# Working through a minibinder interface with an ASCH domain protein

The starting design is a 69-residue minibinder that rests its second and third helices against an ASCH domain-containing protein from Bacillota. Its C-terminal tail reaches further, hydrogen-bonding to the target's backbone.

Target: MTGEMMWEAYCCKTNTNRNARHDIWKFCGGGAVADKLANLVLAGIKTATASTKLAYELGGENLPEVGTYSVILFDNEEAACIIRDTKVSVVPFNQVSADHAFKEGEDNRSLNKWREVHRRAFTPDYEAAGLDFDEKGDCVLEEFEVVYR

Starting design: SEEEEIIKEKMKELEELGLSEKKKKIAKKYLLLIIKHARLKNGRIDREKLEKYFDYLVDILMNPGYRRV

The helices cover target Leu58 and the stretch from Pro124 to Asp132, while the tail lies beside target Trp25, Cys28 and Ala50. All structures and binding changes here are predictions, not measurements. Each mutant is compared with the parent sequence, the best design so far, and only improvements are carried forward.

## The helical face and the start of the tail

Would you expect Ile34 to Phe with Ile60 to Val to help this binder engage the target? No, they should hinder it greatly. Phe34 still meets target Ala128, but the shorter Val60 loses target Asp125, and neighbouring contacts shift. The helices may sit less well, though neither replacement is isolated.

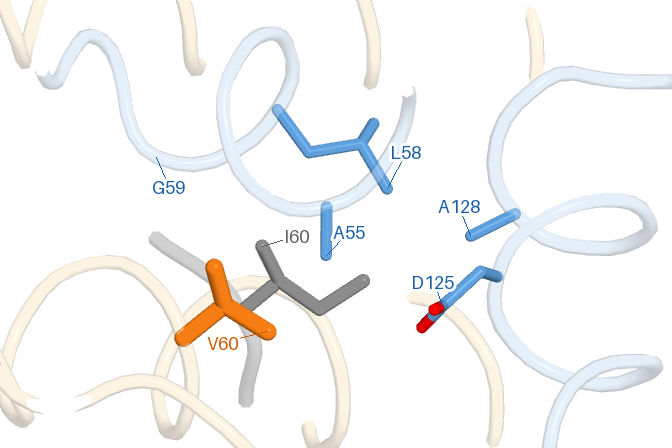
Ile60 to Val, with the old side chain gray, the new one orange, and target residues including Leu58 and Asp125 blue. These views use one predicted model apiece and draw its polar contacts as dashes; only those that persist from model to model count as bonds in the text.

Is Pro64 to Val predicted to hurt binding? No, it helps, and this mutant becomes the parent sequence. Proline touches only target Glu61; valine also reaches target Ala55, Tyr56 and Gly59. New hydrogen bonds nearby suggest that removing the rigid ring also lets the tail settle.

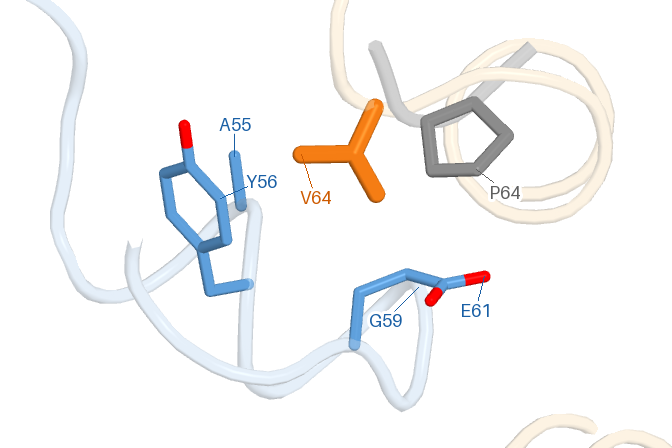
Pro64 to Val, beside target Ala55, Tyr56, Gly59 and Glu61.

## The tail and the flanking helices

Would the Val69 to Pro mutant bind better or worse than the parent sequence? Far worse, by prediction. The terminal valine's backbone hydrogen-bonds to target Lys46, Thr49 and Ala50. Proline, constrained and lacking an amide hydrogen, loses these bonds and touches only target Ala121 and Phe122, probably unmooring the tail.

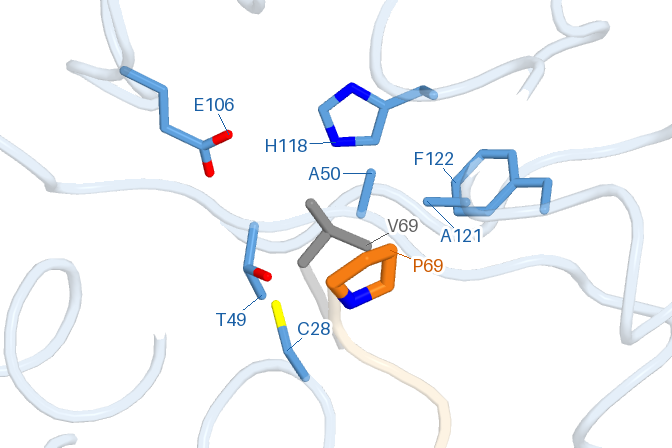
Val69 to Pro, near target Thr49, Ala50 and Phe122.

Should Lys23 to Asp with Tyr66 to Phe help engagement? No, it should suffer badly. In helix 2, Asp23 loses the salt bridge to target Glu61. In the tail, Phe66 leaves target Trp25 and Gly29 for Ala55, Tyr56 and Glu61. Either change could be responsible.

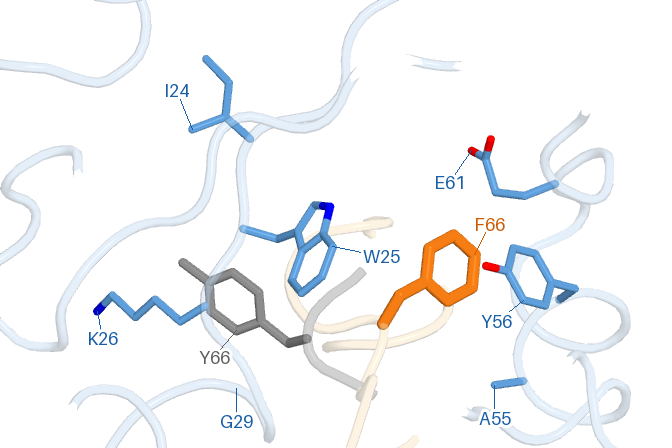
Tyr66 to Phe, with target Trp25, Gly29, Tyr56 and Glu61.

Does Arg67 to Tyr hurt? Yes, predicted binding suffers. Arginine forms a salt bridge with target Asp125 and a hydrogen bond to the backbone of target Ala121. Tyrosine instead lies against target Ser51, Ala55 and Tyr56, which apparently does not compensate.

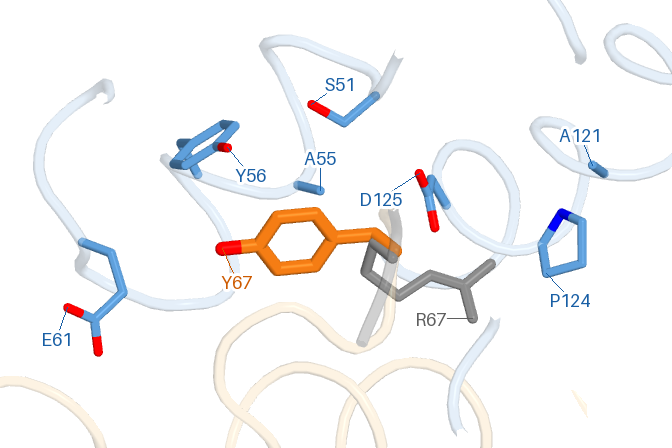
Arg67 to Tyr, among target Ser51, Ala55, Tyr56 and Asp125.

Would Arg67 to Ala fare better or worse than the parent sequence? Its modelled binding is worse. Alanine only grazes the target. Since both a large ring and a small methyl group fall short, arginine's charge and polar reach probably matter.

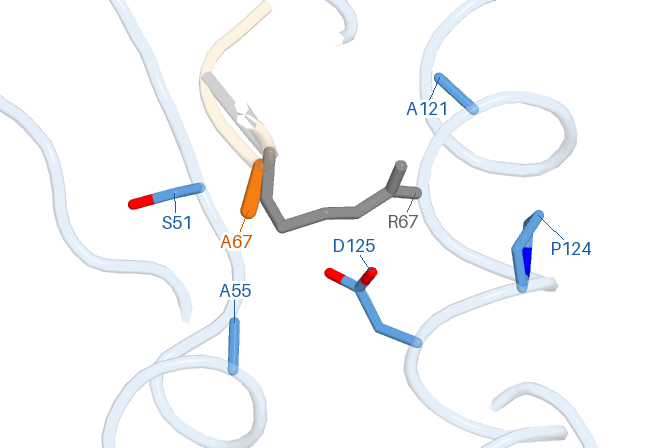
Arg67 to Ala, near target Ala121 and Asp125.

Would you expect binder Tyr56 to Val with Arg68 to Leu to help? No, predicted engagement seems unaffected. Val56 retains target Pro124 and Ala128. Leu68 gives up salt bridges to target Asp23 and Glu142, but keeps contact with target Trp25 and Thr49 and the backbone bond to Cys28, which may suffice.

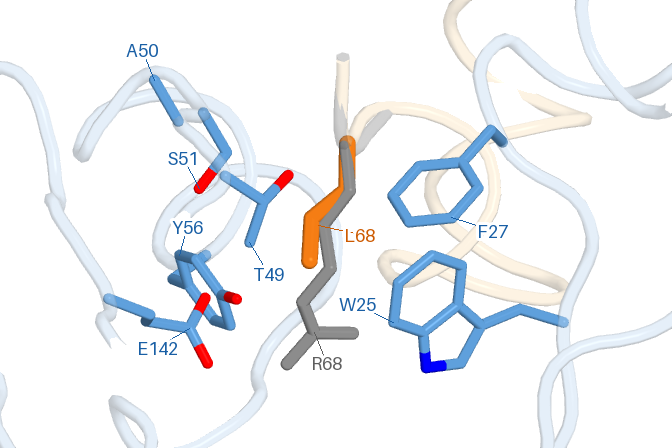
Arg68 to Leu, beside target Trp25, Thr49 and Glu142.

Is there a cost to Tyr30 to His with Arg67 to Phe? Yes, computed binding falls sharply. In helix 2, His30 still meets target Leu58 and Ala129, whereas Phe67 loses the salt bridge to target Asp125. That fits the other Arg67 mutants, though His30 may add to the damage.

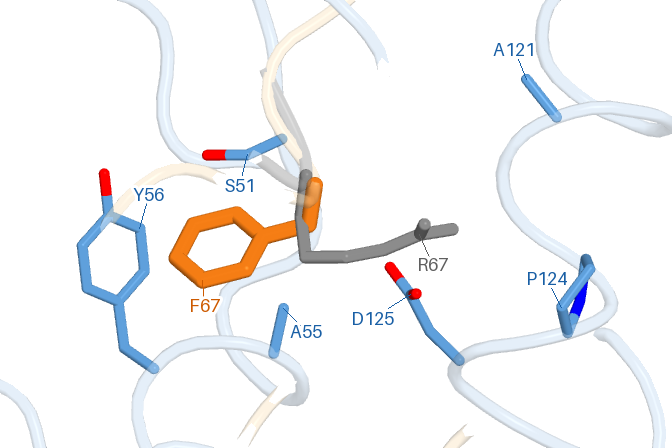
Arg67 to Phe, with target Ser51, Ala55, Tyr56 and Asp125.

Would His37 to Lys with Tyr66 to Asn bind better or worse? Better, by prediction, and both enter the parent sequence. In helix 2, Lys37 forms a salt bridge with target Asp132 where histidine made a hydrogen bond. Asn66 trades contact with target Trp25 for hydrogen bonds to the backbone of target Lys26 and Cys28. Neither can be credited alone.

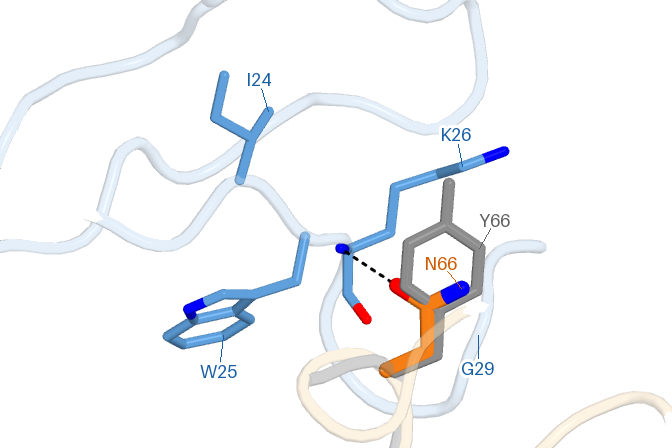
Tyr66 to Asn, beside target Trp25, Lys26 and Gly29.

Should Leu61 to Ala with Val69 to Ala improve engagement? No, it should stay about the same. Leu61, in helix 3, only skims the target. Ala69 loses valine's contacts with target Cys28, His118 and Phe122 but keeps the backbone hydrogen bonds. Set beside the proline result, this suggests that the backbone matters most here.

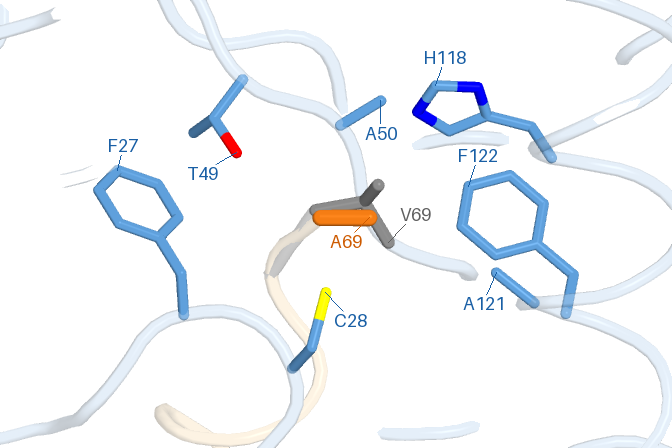
Val69 to Ala, near target Cys28, Ala50, His118 and Phe122.

## The rim and the target's Lys26–Gly29 loop

Does Lys52 to Arg hurt predicted binding? No, it is essentially neutral. This helix 3 lysine only brushes target Glu127, and arginine makes no lasting contact, so little seems to be at stake.

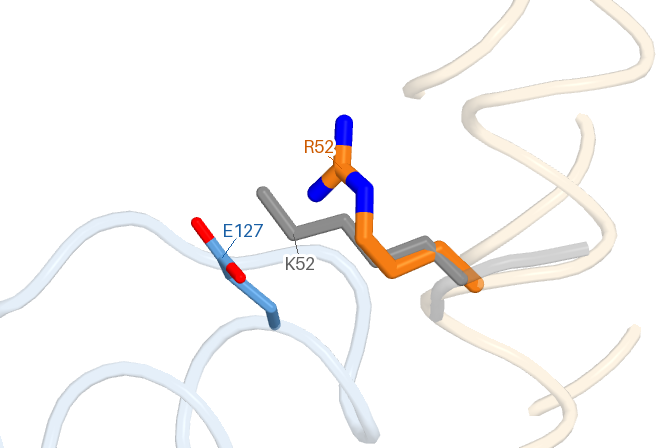
Lys52 to Arg, with target Glu127.

Would Leu33 to Ala with Asn66 to Asp bind better or worse? Neither; the prediction is about the same. Position 33 remains marginal, near target Ala129 and Gly130, and Asp66 reproduces asparagine's hydrogen bonds to the target loop.

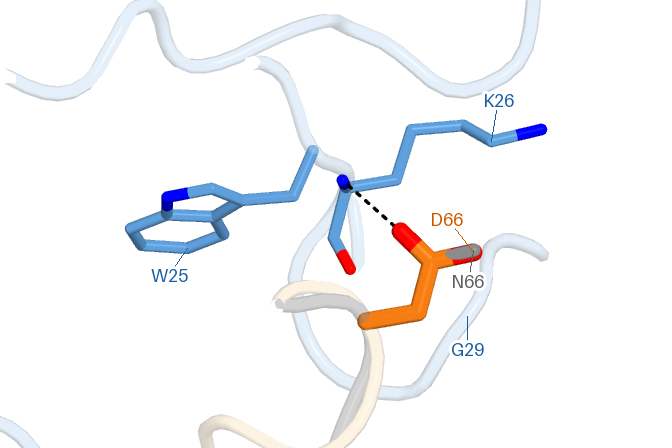
Asn66 to Asp, beside target Trp25, Lys26 and Gly29.

Would you expect Asn66 to Glu to help? No, modelled engagement seems unaffected. Glutamate preserves those hydrogen bonds, and its longer side chain leans against target Trp25 and Lys26 without evident benefit.

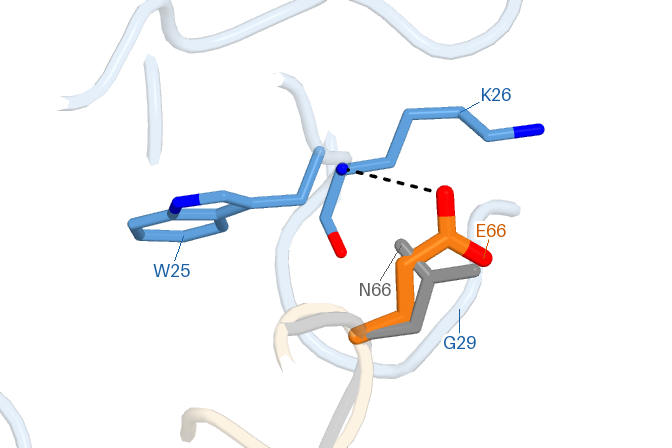
Asn66 to Glu, near target Trp25, Lys26 and Gly29.

Is Asn66 to Met expected to weaken binding? No, it is about neutral. Methionine touches target Trp25 and keeps the backbone bond with target Gly29, but loses those to Lys26 and Cys28. Those lost bonds thus look dispensable or replaceable by nonpolar contact.

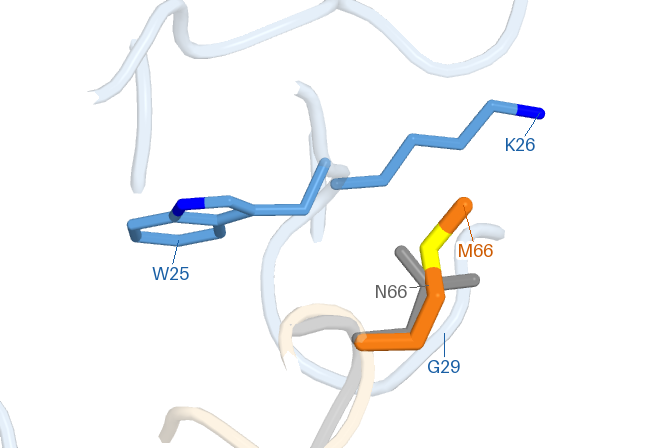
Asn66 to Met, with target Trp25, Lys26 and Gly29.

## The tyrosines of the helical face

Would binder Tyr56 to Phe bind better or worse than the parent sequence? About the same, by prediction. Either ring reaches from helix 3 to target Pro124, Glu127 and Ala128, so the hydroxyl appears unnecessary.

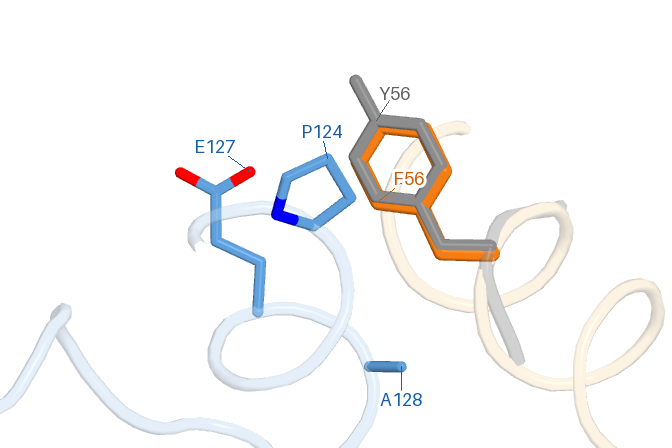
Binder Tyr56 to Phe, beside target Pro124, Glu127 and Ala128.

Should binder Tyr56 to Val help on its own? No, computed engagement hardly changes. Valine loses target Glu127 but retains Pro124 and Ala128, suggesting that a small nonpolar side chain suffices. This also implies that Arg68 to Leu, its earlier partner, is roughly neutral.

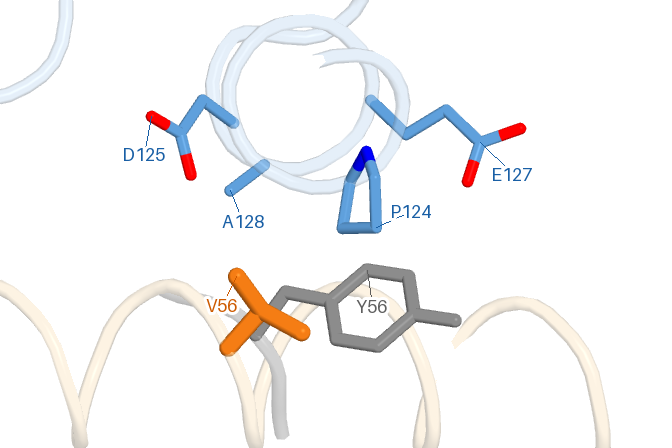
Binder Tyr56 to Val, near target Pro124, Glu127 and Ala128.

Does pairing binder Tyr30 to Asp with Tyr56 to Gln hurt? Yes, predicted binding suffers. Asp30 keeps target Leu58 but loses Ala129; Gln56 loses target Ala128 while hydrogen-bonding to Glu127. Polar groups may suit this nonpolar patch poorly, though their effects cannot be separated.

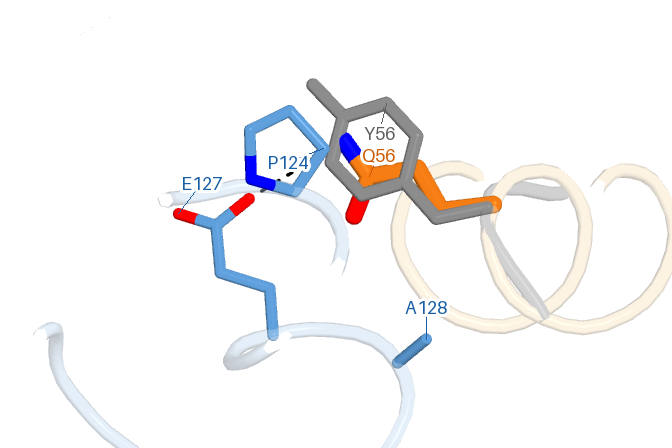
Binder Tyr56 to Gln, with target Pro124, Glu127 and Ala128.

Would Tyr30 to Arg with Asn63 to Leu bind better or worse? Worse, as modelled. Arg30 keeps tyrosine's contacts and adds a hydrogen bond to the backbone of target Ala129. In the tail, Leu63 exchanges a hydrogen bond to the backbone of target Ile24 for contact with target Trp25. That loss, or a charge beside target Leu58, could explain the result.

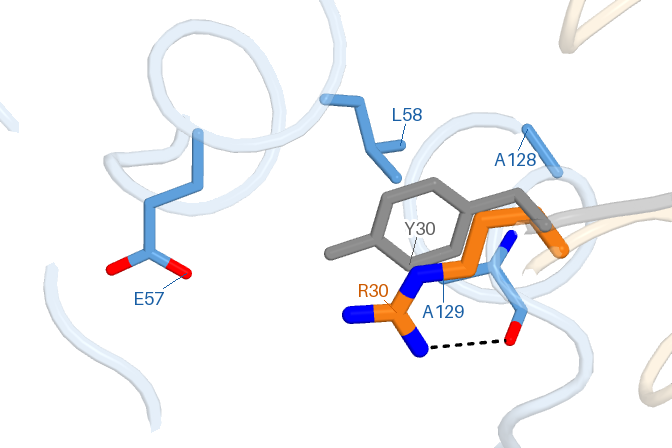
Tyr30 to Arg, beside target Leu58 and Ala129.

## The whole interface

The best design carries Pro64 to Val, His37 to Lys and Tyr66 to Asn, and is predicted to bind better than the starting design.

Final design: SEEEEIIKEKMKELEELGLSEKKKKIAKKYLLLIIKKARLKNGRIDREKLEKYFDYLVDILMNVGNRRV

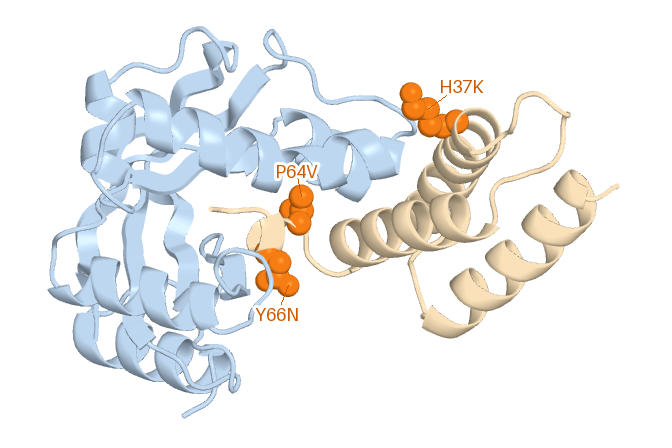
The final complex, with the target pale blue, the binder pale orange, and side chains that differ from the start as orange spheres.

The predictions favor a tail anchored by backbone hydrogen bonds from binder positions 66, 68 and 69, whose side chains can vary, although proline at 69 should be avoided. The clearest side-chain preferences are valine over proline at 64, against target Ala55 and Tyr56, and arginine at 67, paired with target Asp125.

On the helices, they favor nonpolar cover for target Leu58, Ala128 and Ala129, with Tyr, Phe or Val all serving at binder position 56. Less certainly, since the evidence comes from paired replacements, they favor Lys37 facing target Asp132 together with binder Asn66, and keeping binder Lys23, Tyr30, Ile34, Ile60 and Asn63. The same evidence cautions against reversing the charge at 23, introducing one at 30, or placing Phe at 66.